The target was a Cupin 2 conserved barrel domain-containing protein, shown here as a sequence that may cover just one domain. The binder was an 86-residue helical minibinder.

Target: MEVFKITRVYVDAHGESHFEEIAKPLRSVGEIGFLSEPEEVESIIFRKVLPTYDYDFHTAPARQFIVLLDGEIEIETSLGKKRQFKASDILLVEDTTGKGHRTKNLIPAVRSSIFITLKAKAEE

Starting binder: NLRNLRRLTRAEILRQLRRLIRNVERELRRVLREAERSGEPNRERDRYIRLLREGLRELRRMLREVEGATDEGISDEIQIIMAYQF

Structure prediction before any mutation:
């Protein structure tokens, strides 16, 4: 089965943020390729940040996919785990409560990304 | 304005703006010292310095606006800019 891999940032019941690898299943559509199920989204936001970007611990304002277009970043979760991400990586950031996460640029250049916001989950 | 955006408090925004400004100021000082030591023209470095100065000017404008506002008085523009960090 073909999948699209995404790194998730989520919050646990104790308010700590974590990384998780998730996989979006892709269905074959013949010779055209593979598609996931459609996702309903609320908004899309285009963002550029300064080369010195280093944003202290914060929660996500909404559940959101983040598409990295250039540069490299490090994300630190609340218990001190760190991971690096680069252009073409896709994140699902869902730690809308708790201690949050920290993000900083690793390459001193303007960094471009797309945020795609999702509806809040219907059930907790 | 964006629906469903959780509003940040004045204190949260000030903390982050001051931190961002400090980071830009530190990097600008570093690069200016490097330029002085080098003595050679460098178009990429000059562009980088200009970028940092422009960014710093904008961050300082935002800081002044937030410092003069109440929680409720902070513009939607600043709320959006500060909230969509990841």
């Amino acid at each position: 089965m073909e999948v699209f891999k995404i790194t998730r940032v989520y919050v646990d019941a104790h308010g700590e943020s974590h990384f998780e690898e998730i996989a979006k299943p892709l269905r074959s559509v013949g010779e055209i390729g593979f598609l996931s199920e459609p996702e309903e989204v609320e908004s899309i936001i285009f963002r550029k940040v300064l080369p010195t970007y280093d944003y202290d611990f914060h929660t996500a304002p909404a559940r959101q996919f983040i598409v990295l277009l250039d540069g490299e970043i490090e994300i630190e979760t609340s218990l001190g785990k760190k991971r690096q991400f680069k252009a073409s990586d896709i994140l699902l950031v869902e730690d809308t409560t708790g201690k949050g996460h920290r993000t900083k640029n690793l390459i001193p250049a303007v960094r471009s990304s797309i945020f795609i916001t999702l509806k809040a989950k219907a059930e907790e | 304005n964006l629906r469903n955006l959780r509003r940040l408090t004045r204190a949260e925004i000030l903390r982050q703006l001051r931190r961002l400004i400090r980071n830009v100021e530190r990097e600008l000082r570093r690069v200016l010292r490097e330029a002085e030591r080098s003595g050679e023209p460098n178009r990429e470095r000059d562009r980088y310095i200009r970028l940092l100065r422009e960014g710093l000017r904008e961050l300082r404008r935002m800081l002044r606006e937030v410092e003069g506002a109440t929680d409720e008085g902070i513009s939607d523009e600043i709320q959006i800019i500060m909230a969509y960090q990841f």

The site had two parts. The target's strands supplied hydrophobic side chains, including I45, I66, L68 and F115, alongside R47 and R111, while its loops presented the stretch from L50 to H58 and the nearby P61. All structures and changes in binding were computed, not measured. Each design was compared with the parent, the best binder up to that point.

## Design 1: V24L

The binder's V24, in helix 1, only grazed target L50 and T52. The modeled complex suggested that V24L left binding about unchanged, so the parent stayed. Leucine made the same marginal contacts, its extra carbon apparently finding nothing more to cover.

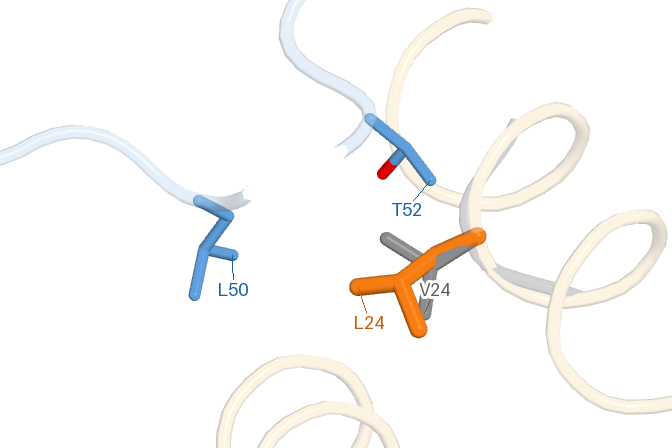
V24L near target L50 and T52, with the old side chain gray, the new one orange and target residues blue. Dashes in these pictures mark polar contacts in a single prediction; the description keeps to bonds found in a majority of the models.

## Design 2: Q16V

Q16, also in helix 1, lay against target Y55 and D56 and hydrogen-bonded to the D56 backbone. The Q16V variant was predicted to bind worse and was dropped. Its placement was too uncertain to read contacts from, but valine's short, nonpolar side chain could not have made that hydrogen bond.

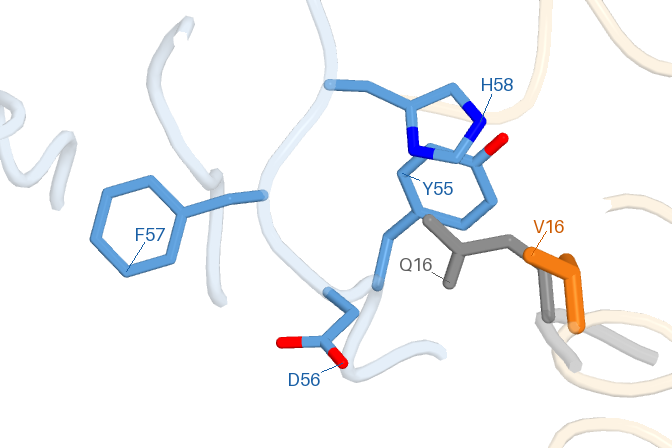
Q16V with target Y55, D56, F57 and H58.

## Design 3: Y48V

In helix 2, Y48 rested on target P51 and P108. With Y48V in place, the modeled binder appeared to underperform the parent, which was kept. No reliable pose emerged. Aromatic rings stack well on prolines, and valine presumably offered too little surface.

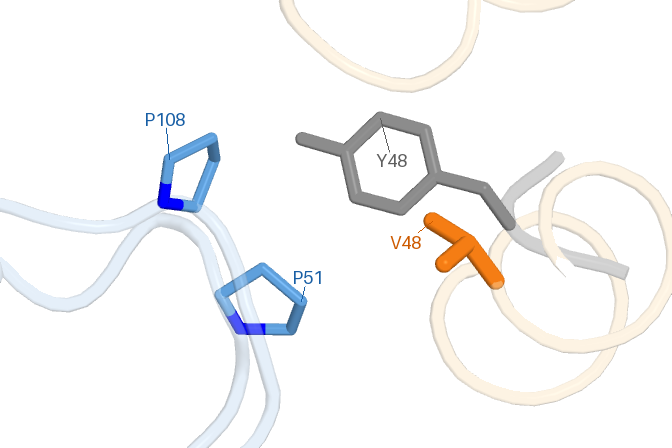
Y48V with target P51 and P108.

## Design 4: R6P

R6, in the binder's N-terminal loop, hydrogen-bonded to target T59. The modeled complex suggested that R6P tightened binding, and it became the parent. Proline settled against target P61, although binder A83 lost touch with P61 and binder Y84 with target T117. A stiffer loop and a nonpolar contact may have outweighed those losses and the missing hydrogen bond.

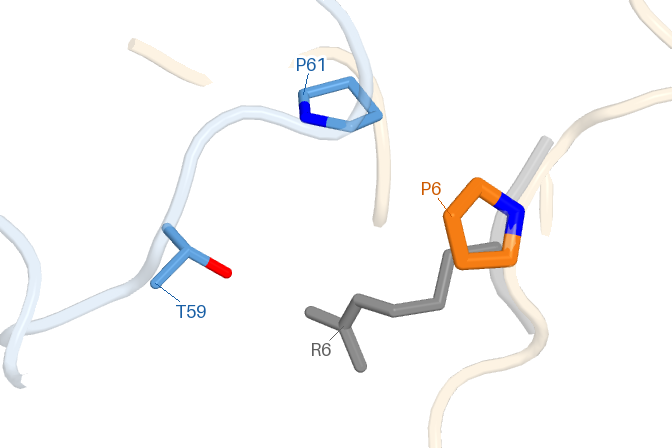
R6P with target T59 and P61.

## Design 5: Q85R

Q85, in the binder's C-terminal tail, hydrogen-bonded to target R47 and Y53 and nestled against Y53, Y55 and H58. The Q85R variant was predicted to bind far worse and was discarded. The complex could not be modeled with confidence, but a longer, positive side chain beside target R47 would plausibly be both crowded and repelled.

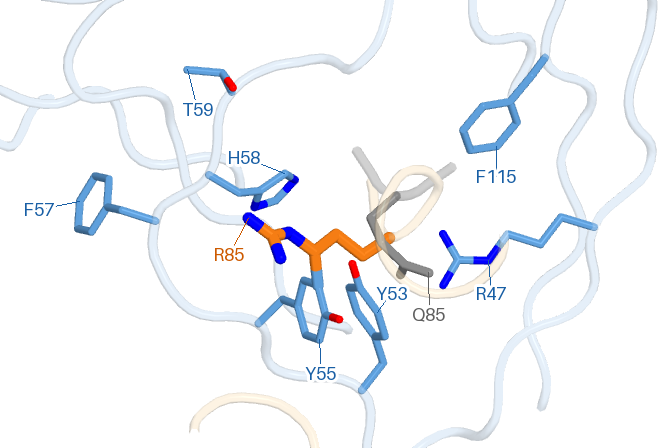
Q85R with target R47, Y53, Y55 and H58.

## Design 6: Y84T

The neighboring Y84 covered target I45, P61 and F115, and its backbone hydrogen-bonded to R47. With Y84T, the binder was predicted to fall far short of the parent, which stayed. There was no trustworthy pose to inspect. Threonine was probably too small to span that hydrophobic patch.

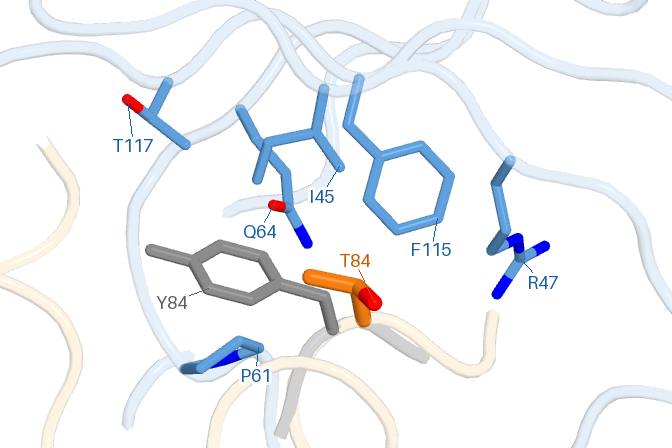
Y84T with target I45, R47, P61 and F115.

## Design 7: Q85L

Q85L removed the amide through which the binder's glutamine, lodged against target Y53, Y55 and H58, bonded to R47 and Y53. The modeled complex indicated looser binding, and the mutation was not kept. Leucine made only a backbone hydrogen bond to R47. Binder F86 shifted from target I66 and L68 toward Y55, which binder L20 left. Together with Q85R, this suggested a need for a neutral hydrogen-bonding side chain.

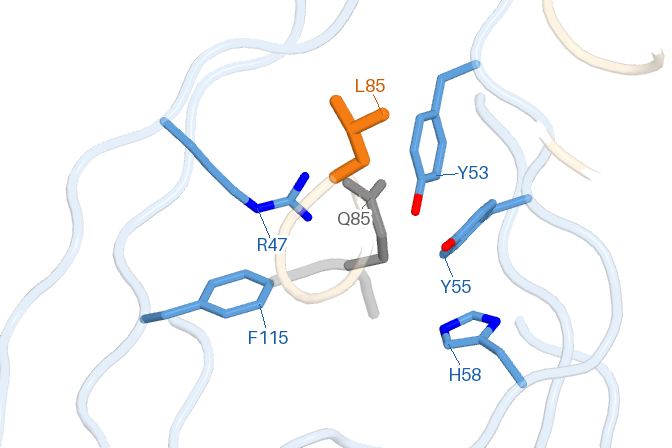
Q85L with target R47, Y53, Y55 and H58.

## Design 8: L59Y

L59, in helix 2, scarcely reached target L50. The L59Y variant was predicted to bind better and became the parent, retaining R6P. Tyrosine packed against L50, as did binder L51. Binder F86 gained contact with target I75 and L91 while losing a backbone hydrogen bond to T103. The longer, flat side chain seemed to close a gap over L50.

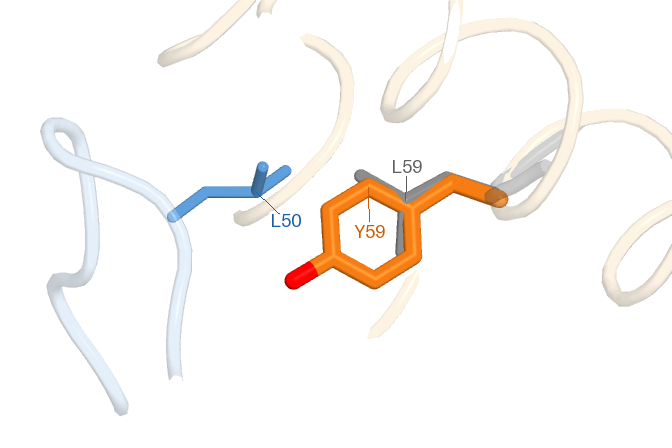
L59Y with target L50.

## Design 9: F86Y

The binder's last residue, F86, sat among target I66, L68, I73, I75, L91, V93 and F115, with backbone hydrogen bonds to Y53 and R111. With F86Y, predicted binding fell far below that of the parent, which was retained. Tyrosine lay outside the pocket, just brushing target V49 and Y53. The greasy cavity likely had neither room nor a partner for the hydroxyl.

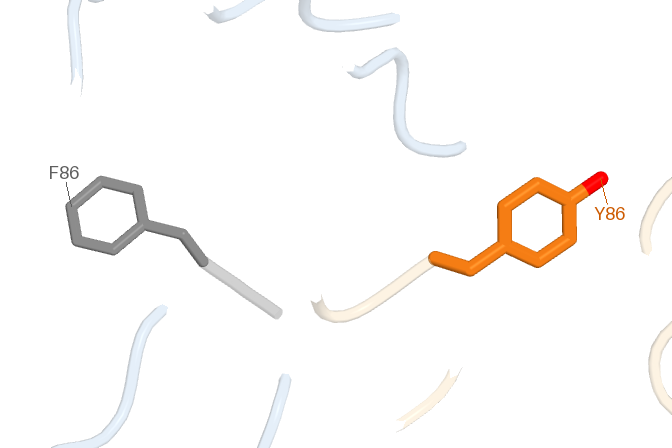
F86Y, with the old binder laid onto the new pose.

## Design 10: L20I

L20, in helix 1, leaned on target Y55. The modeled complex suggested that L20I loosened binding greatly, and it was set aside. Isoleucine still met Y55, but binder R15 lost its packing on target D56 and its hydrogen bond to the F57 backbone, and binder F86 lost its bond to target R111. Branching close to the backbone may have nudged the helix, though the contacts hardly explained so large an effect.

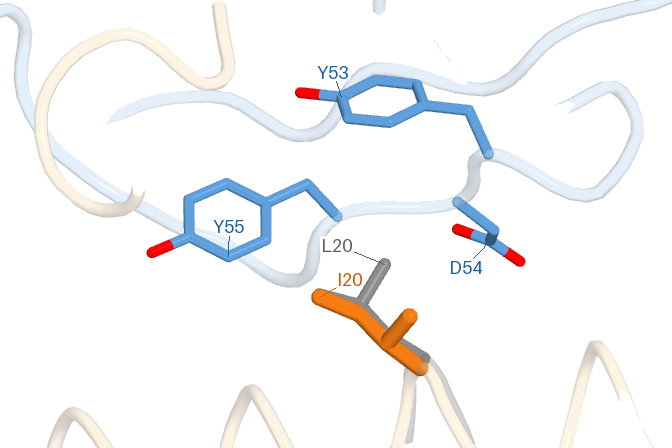
L20I with target Y53, D54 and Y55.

## Design 11: Y84K

Y84K replaced the binder's ring over target I45, P61 and F115 with a flexible, charged chain. This variant was expected to bind worse, so the parent stood. Lysine kept the I45 contact and the backbone bond to R47 but lost P61 and F115. New polar contacts formed elsewhere, while binder F86 lost its bonds to target Y53 and R111. As with threonine, the likely deficit was the broad aromatic face.

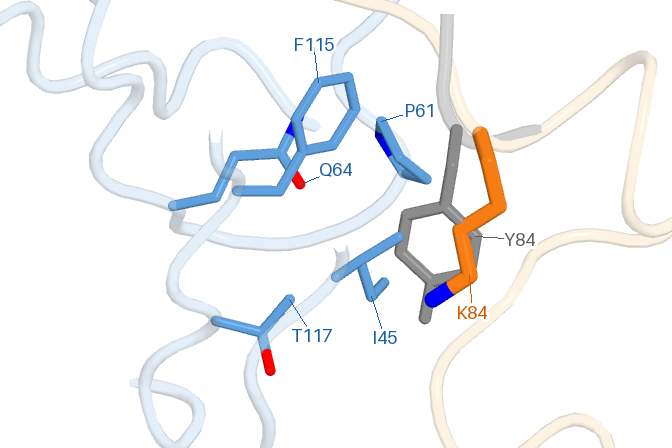
Y84K with target I45, P61 and F115.

## Design 12: M82F

M82, in helix 3, met target Y55 through both side-chain packing and a backbone hydrogen bond. With M82F, the binder was predicted to outbind the parent, and the mutation joined R6P and L59Y. The contacts were unchanged and so did not explain the gain, although a rigid ring may fit against tyrosine better than flexible methionine does.

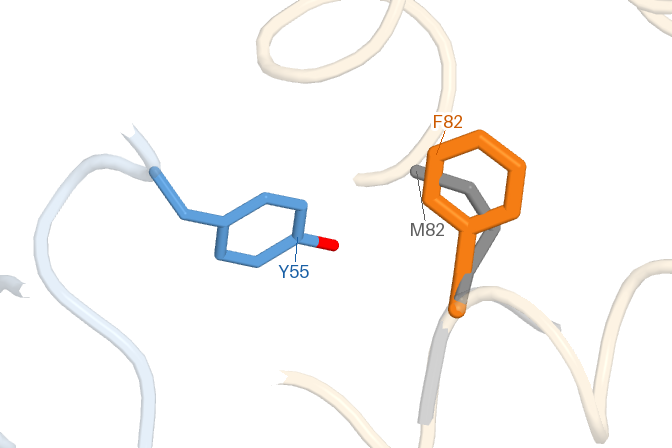
M82F with target Y55.

## Design 13: V24N

V24N put a polar group where the binder's valine skimmed target L50 and T52. The modeled complex pointed to much looser binding, and the parent was kept. Asparagine touched those residues just as lightly, but the distant binder F86 lost target I75 and V93 and swapped its bond to R111 for one to T103. Since leucine had been tolerated, position 24 may need hydrophobicity to support the binder's own fold.

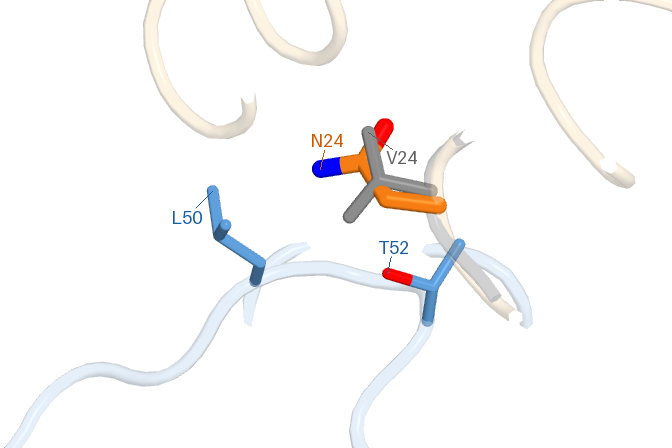
V24N with target L50 and T52.

## Design 14: F86V

F86V shortened the binder side chain that filled the target pocket from I66 and L68 to V93 and F115. The variant was predicted to bind better and became the parent. Valine touched only I66, L68 and F115 but kept the backbone bonds to Y53 and R111. Binder I81 gained a backbone bond to target R47, while binder R19 lost one to the target's D54 backbone. A compact hydrophobe may have let the tail seat more comfortably, consistent with the bulkier, more polar tyrosine being excluded.

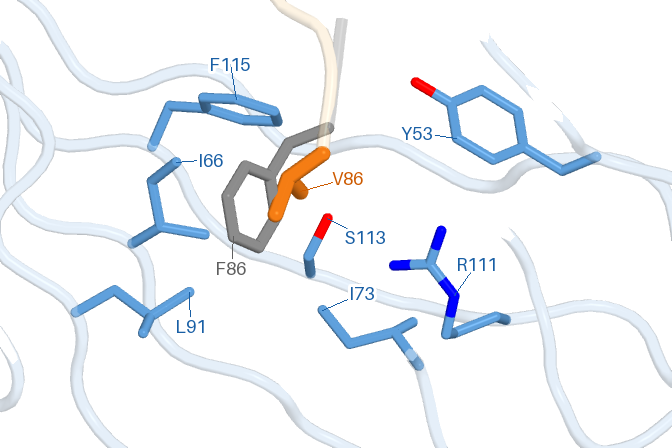
F86V with target Y53, I66, I73, L91, R111 and F115.

## Design 15: Y59I

The binder's Y59 lay against target L50. With Y59I, the modeled binder appeared to underperform the parent badly, so tyrosine stayed. Isoleucine barely reached L50, binder L20 came off target Y55, and binder V86 came off L68. Like the original leucine, it was presumably too short to bridge the gap.

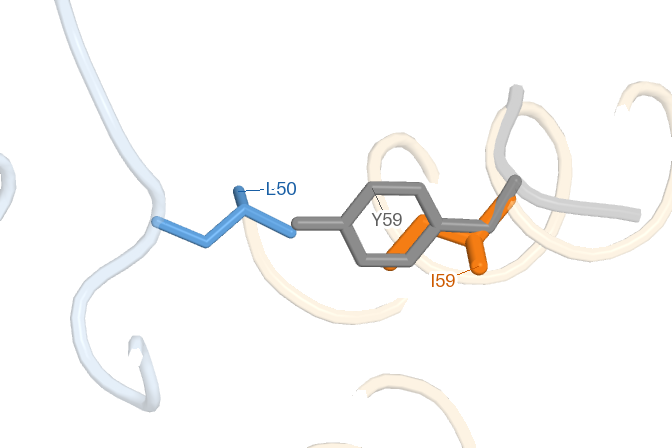
Y59I with target L50.

## Design 16: Y59W

Y59W enlarged the binder's ring resting on target L50. The modeled complex suggested looser binding, and the mutation was not adopted. Tryptophan still packed on L50, but binder V86 again lost target L68. An aromatic ring seemed to provide the reach, with tryptophan perhaps too bulky to sit as well as tyrosine.

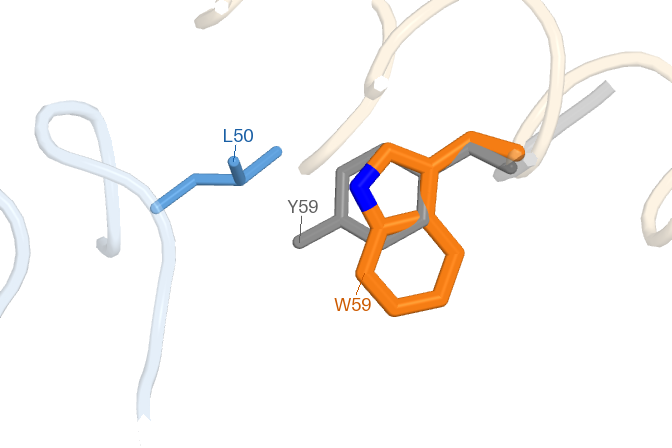
Y59W with target L50.

## What the predictions favored

The best binder was design 14, carrying R6P, L59Y, M82F and F86V. It was predicted to bind far better than the starting sequence, with a confidently modeled interface.

Final binder: NLRNLPRLTRAEILRQLRRLIRNVERELRRVLREAERSGEPNRERDRYIRLLREGLREYRRMLREVEGATDEGISDEIQIIFAYQV

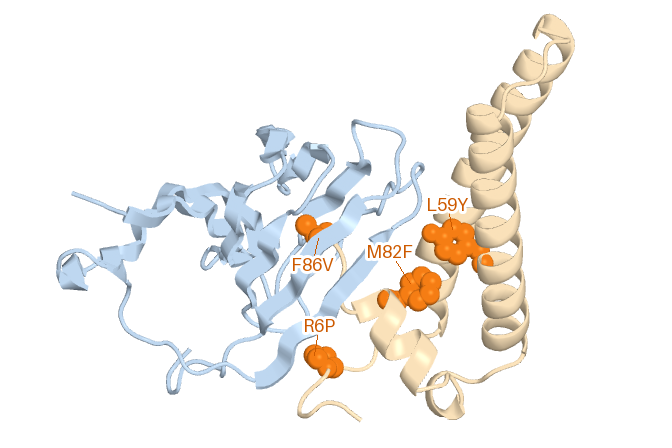
The final complex, with the target pale blue, the binder pale orange and side chains that differ from the start as orange spheres.

The predictions favored a binder anchored by its C-terminal end: phenylalanine at 82 against target Y55, tyrosine at 84 over I45, P61 and F115, glutamine at 85 bonding to Y53, and a compact hydrophobe at 86 with its backbone held by Y53 and R111. Along the target's loops, they favored the binder's Q16 and L20 at Y55 and D56, tyrosines at 48 and 59 against P51 and L50 respectively, and proline at 6 against P61.

They disfavored losing the rings at binder positions 48 and 84, putting charge or a purely nonpolar side chain at 85, and pushing tyrosine's hydroxyl into the pocket at 86. Also best avoided, by the same predictions, were β-branched replacements at 16, 20 and 59, tryptophan's bulk at 59, and polar asparagine at 24.